Fitting an antibody Fv to a stress-response A/B barrel protein

A surface that mixes charged, polar and oily groups poses a chemical problem: a binder must cover the oily parts while replacing the hydrogen bonds that the polar parts give up with water. The target here, a stress-response A/B barrel domain-containing protein from Agaricomycetes, offers such a surface, mostly on helices. All the structures and binding effects below come from calculation, with no experiment behind them.

Target sequence: MSTTSADPAISRFLGFKFKEGTTDEQKANAVKGLFKLYEDLARYVNQGPVGGKSLAQGPSRRFDYMFTVEFKNAAARDAFSASPEHEGGKTRLAPIVEDVLAYDYVKEEYGF

Starting Fv: VH: DVQLQESGPGLVKPSQSLSLTCSVTGYSIGYFLTDNWIRQFPGNKLEWMGYISYDGNTFYNPSLKNRVSITRDTSKNQFFLKLNSVTAEDTARYYCTRNYGSDQYWGQGTLVTVSA VL: DIVMTQSQKFMSTSVGDRVSITCKASQNVDFSLAWYQQKPGQSPKLLIYSASFRYTGVPDRFTGSGSGTDFTLTINNMKSEDLADYFCQQYYEMPFTFGAGTKLELK

Residues are numbered sequentially along each chain, without an antibody numbering scheme. Binder residues are marked heavy or light. At the start, the heavy chain lies mainly along the target's A82 to V100 stretch, while the light chain reaches from there to the target's E25 and Q26. Each mutant is made from, and compared with, the best design so far, called the working design.

What happens with heavy F32D/G101R plus light F31N? The combination is predicted to be severely damaging and is dropped. Heavy F32 in CDR-H1 lies against the target's K90, L93, A94, V97 and V100, heavy G101 grazes A94 and P95, and light F31 covers E25 and Q26. The mutant cannot be placed reliably. Putting a carboxylate on a largely oily patch is a plausible cause, but any of the three mutations could contribute.

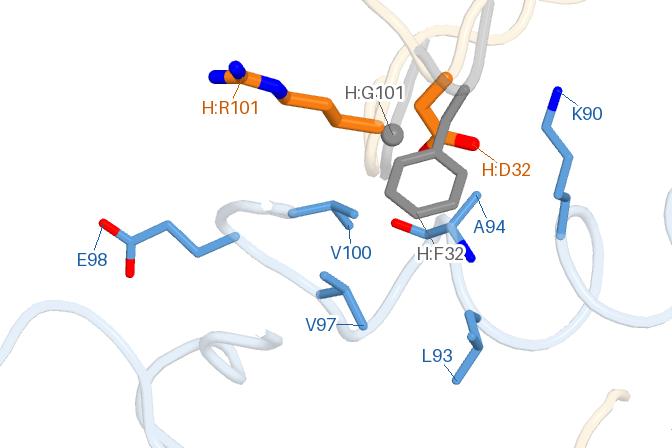
Heavy F32D/G101R, laid onto the earlier pose near target K90, L93, A94, V97 and V100, with old side chains gray, new ones orange and target residues blue. These views use one predicted model apiece and draw its polar contacts as dashes; the description keeps to bonds found in a majority of the models.

How does heavy D55E with light F53N/Y92F fare? It is expected to enhance affinity and becomes the working design. In CDR-L2, light F53 rested on the target's G21, T22 and Q26, whereas asparagine hydrogen-bonds to the G21 backbone and to Q26. Heavy E55 keeps the salt bridge to target K90, though it sits near the like charge of E87. Light F92 preserves the backbone hydrogen bond and packing with target R92, and light D30 and F31 gain contact with target N29. The new polar bonds may help, but this mutant alone cannot assign credit.

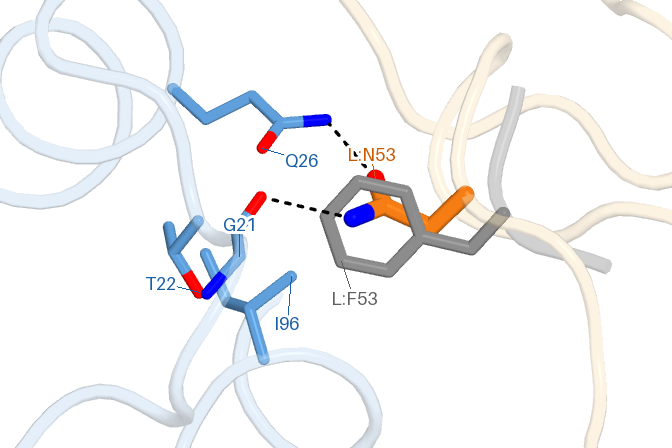
Light F53N beside target G21, T22, Q26 and I96.

What is the effect of heavy S53R with light M94L/F96Y? It is computed to be strongly unfavorable, and the working design stands. Heavy S53 and light M94 only brush the target's E87, while light F96 rests on T91. No dependable model of the complex emerges. Arginine might seem a natural partner for E87, but its bulk, or the added hydroxyl at light 96, may not fit.

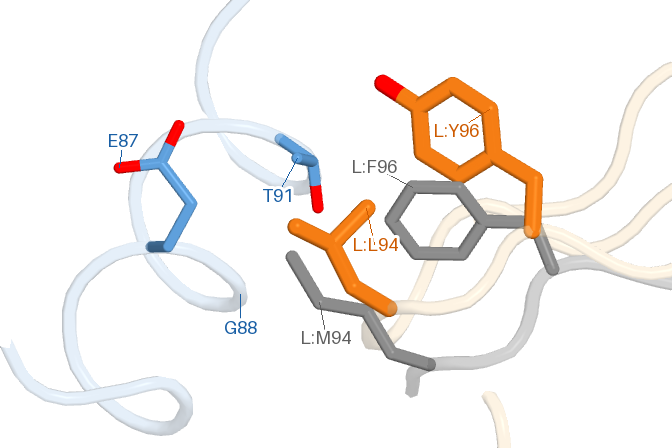
Light M94L/F96Y near target E87, G88 and T91.

Does light M94S make a difference? It is predicted to be tolerated, with essentially no change, and is not adopted. This CDR-L3 methionine has only a glancing contact with target E87, and serine has no persistent contact at all. Methionine apparently contributes little here.

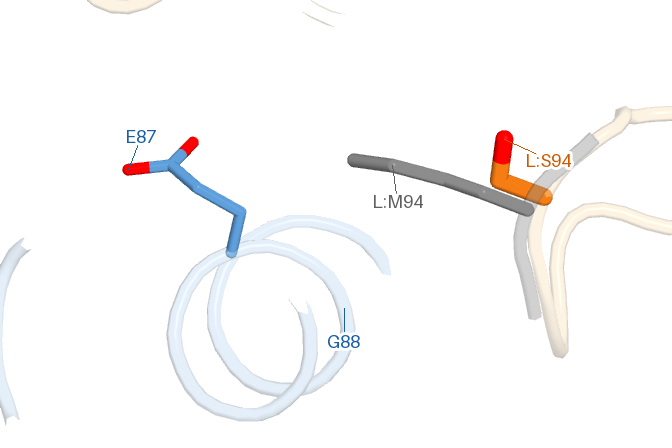
Light M94S near target E87 and G88.

What about heavy N57W with light Y91S/M94Y? This set is expected to reduce affinity and is set aside. Heavy W57 leans more fully on target A82 than asparagine did, and light Y94 reaches G88. However, light Y91 lay against the target's R92 and P95, while serine only skims T91 and R92. Losing that ring may outweigh the added contact, though the mutations are not separated.

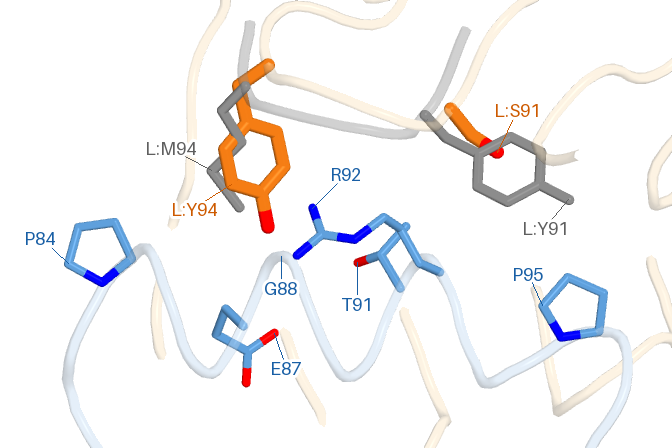
Light Y91S/M94Y among target E87, G88, T91, R92 and P95.

What does light Y49D do? It is computed to be unfavorable, so tyrosine stays. This framework residue sits against target P95, which aspartate hardly reaches, and light N53 also loses its bond to the target's G21 backbone. Aromatic rings pair well with proline, and a short, charged side chain is probably a poor substitute.

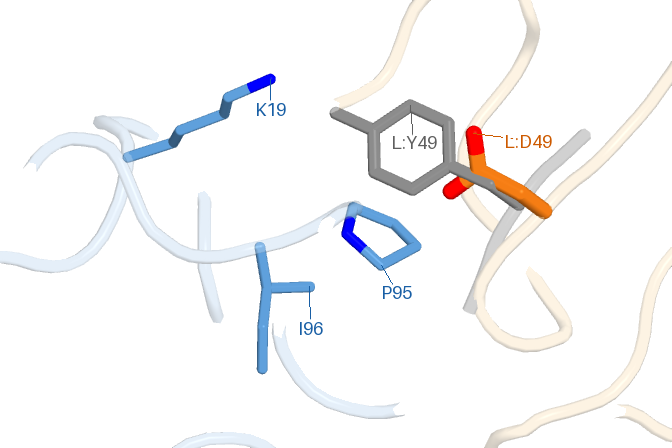
Light Y49D near target K19, P95 and I96.

What follows from the reversal light N53F? It is predicted to be damaging, and asparagine is retained. Phenylalanine again covers the target's G21, T22 and Q26 but cannot supply the hydrogen bonds. Light D30 loses its packing on target N29, while heavy F32 gains some on L93. This single mutation isolates one of the earlier changes and suggests that this polar edge prefers hydrogen bonding to ring contact.

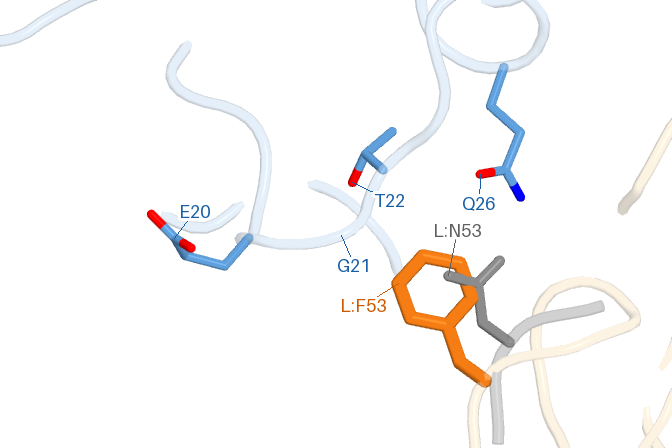
Light N53F beside target E20, G21, T22 and Q26.

How does heavy S102Y compare? It is expected to reduce affinity and is not kept. Both residues at this CDR-H3 position touch the target's K19 and P95, but only serine hydrogen-bonds to K19. Tyrosine's hydroxyl lies much farther from the backbone, probably out of position, and added contact between heavy F32 and target L93 does not compensate.

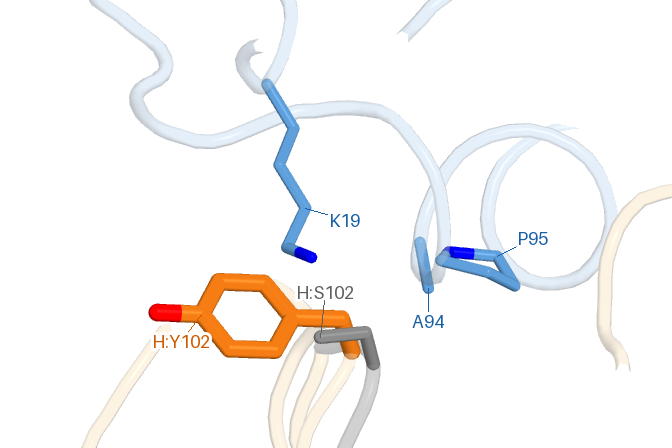
Heavy S102Y near target K19, A94 and P95.

What comes of heavy F59L with light Y49R/Y91L? The mutant is computed to be highly unfavorable and is discarded. Heavy L59 maintains contact with the target's P84 and E87. Light R49 still meets P95 but brings positive charge close to K19, and light L91 touches T91 in place of R92 and P95. Heavy N57 gains contacts at target S81 and A82, while heavy Y31 loses its backbone bond to K90 and heavy S102 its packing on K19 and P95. Charge repulsion and the loss of both rings around P95 are likely contributors.

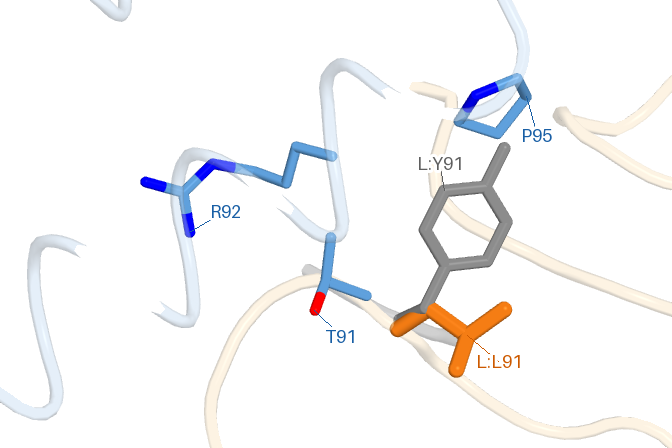
Light Y91L beside target T91, R92 and P95.

What happens with heavy N57L and light D30Q/Y91G? They are predicted to be very damaging together, and none is carried forward. Heavy N57 grazes target A82, light D30 hydrogen-bonds to N29, and light Y91 covers R92 and P95. The mutant's placement is too uncertain to read contacts from. Glycine removes the ring entirely, which fits the other losses involving light Y91, although each includes further mutations.

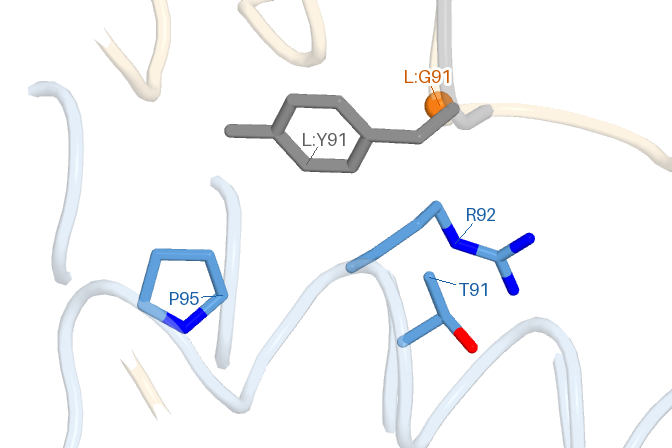
Light Y91G, laid onto the earlier pose near target T91, R92 and P95.

What is the result of light D30Y alone? It is expected to reduce affinity, so aspartate remains in CDR-L1. Tyrosine still touches target N29, but the hydrogen bond disappears. A short acceptor seems to suit that amide better than a large ring does.

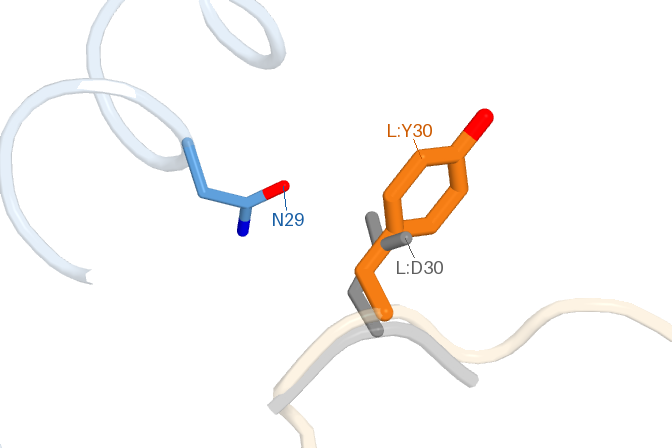
Light D30Y beside target N29.

How does heavy F59D fare? It is computed to be unfavorable and is rejected. The CDR-H2 phenylalanine lies against the target's P84 and E87, which aspartate scarcely contacts. Heavy N57 gains hydrogen bonds to the target's S81 backbone and E87, and packs against A82, but light N53 loses its bond to G21. Giving up a nonpolar surface and placing an acid near E87 probably cost more than the gains return.

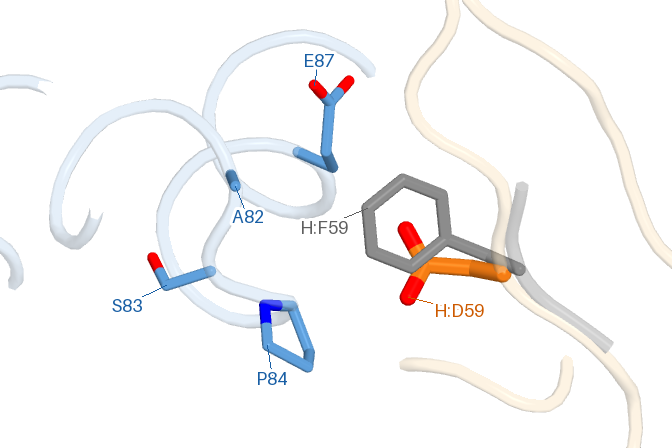
Heavy F59D near target A82, S83, P84 and E87.

What about heavy Y31D/S53D with light S32R? This mutant is expected to reduce affinity sharply, leaving the working design unchanged. Heavy Y31 hydrogen-bonds to target H86 and, through a backbone bond, to K90, and it lies against K90 and V100. Heavy S53 skims target E87, and light S32 skims R92. No credible arrangement is found for the mutant. It removes a well-connected ring and could set like charges beside both E87 and R92, so several causes are possible.

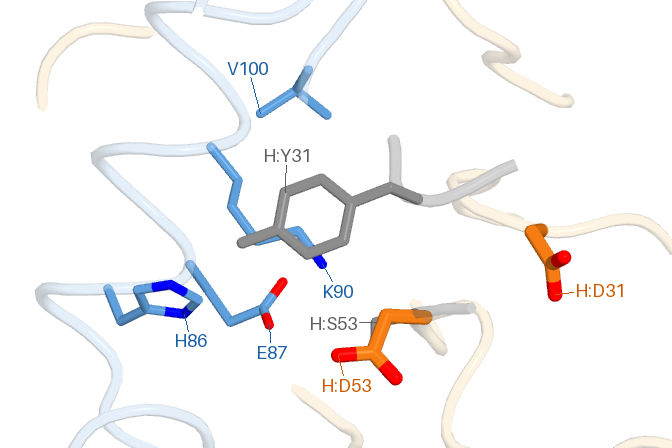
Heavy Y31D/S53D, laid onto the earlier pose near target H86, E87, K90 and V100.

What does heavy F59I do? It is predicted to be advantageous and becomes the working design. Isoleucine keeps the contact with the target's P84 and E87. Heavy S53 and N57 now hydrogen-bond to E87, with N57 also packing against it, although heavy Y31 loses its backbone bond to K90. A smaller side chain may let these neighbors approach, while isoleucine, unlike aspartate, preserves the nonpolar cover.

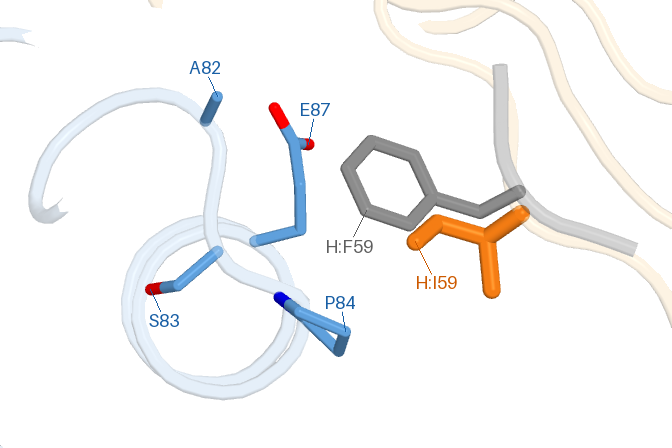
Heavy F59I near target A82, S83, P84 and E87.

What is the effect of heavy S28T with light M94F/F96L? It is expected to enhance affinity, and all three mutations are carried forward. Light M94 now rests on target E87, and phenylalanine extends that contact to G88. Light L96 has less contact with T91 than phenylalanine had, while heavy Y51 gains a hydrogen bond to the target's E87 backbone. Neither residue at heavy 28 engages the target consistently. Redistributing bulk in CDR-L3 may improve the fit, but no mutation can be credited individually.

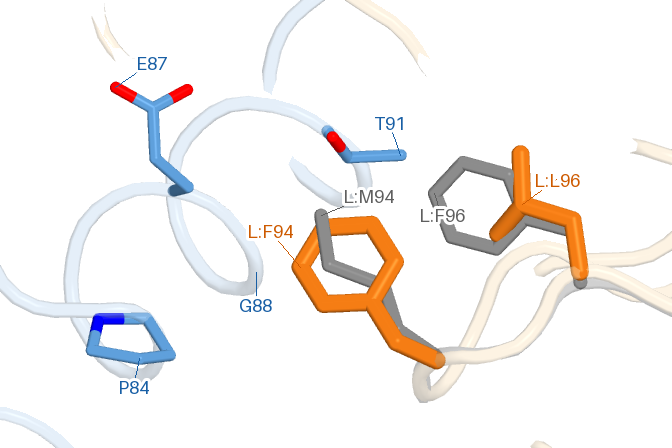
Light M94F/F96L near target P84, E87, G88 and T91.

This mutant is the best design overall, carrying heavy S28T/D55E/F59I and light F53N/Y92F/M94F/F96L. It is computed to be far more favorable than the start, with a confidently modelled interface.

Final Fv: VH: DVQLQESGPGLVKPSQSLSLTCSVTGYTIGYFLTDNWIRQFPGNKLEWMGYISYEGNTIYNPSLKNRVSITRDTSKNQFFLKLNSVTAEDTARYYCTRNYGSDQYWGQGTLVTVSA VL: DIVMTQSQKFMSTSVGDRVSITCKASQNVDFSLAWYQQKPGQSPKLLIYSASNRYTGVPDRFTGSGSGTDFTLTINNMKSEDLADYFCQQYFEFPLTFGAGTKLELK

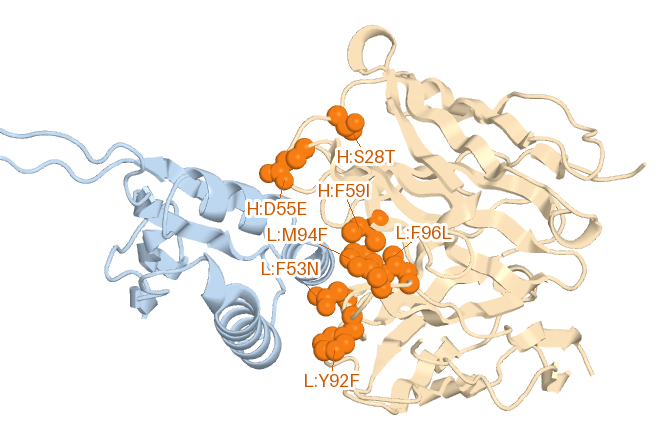
The final complex, with the target pale blue, the binder pale orange and side chains that differ from the start as orange spheres.

For this target, the predictions favor nonpolar cover along the helical surface: rings at light 49 and 91 around target P95, isoleucine at heavy 59 against P84, and rings at heavy 31 and 32 over the K90 to V100 region. Light F31, F92 and F94 add contact at target E25/Q26, R92 and E87/G88, respectively. Of these, only light 49 and heavy 59 have their preferred residue supported by single mutations.

At polar spots, the predictions favor compact hydrogen-bonding side chains: light N53 for target G21 and Q26, light D30 for N29, and heavy S102 for K19. Target E87 is met by the neutral donors heavy Y51, S53 and N57, and K90 by an acid at heavy 55. They argue against replacing those compact partners at light 30, light 53 and heavy 102 with rings, against acids at light 49 or heavy 59, and, less certainly, against removing the rings at heavy 31, heavy 32 and light 91 or bringing positive charge near target K19 or R92.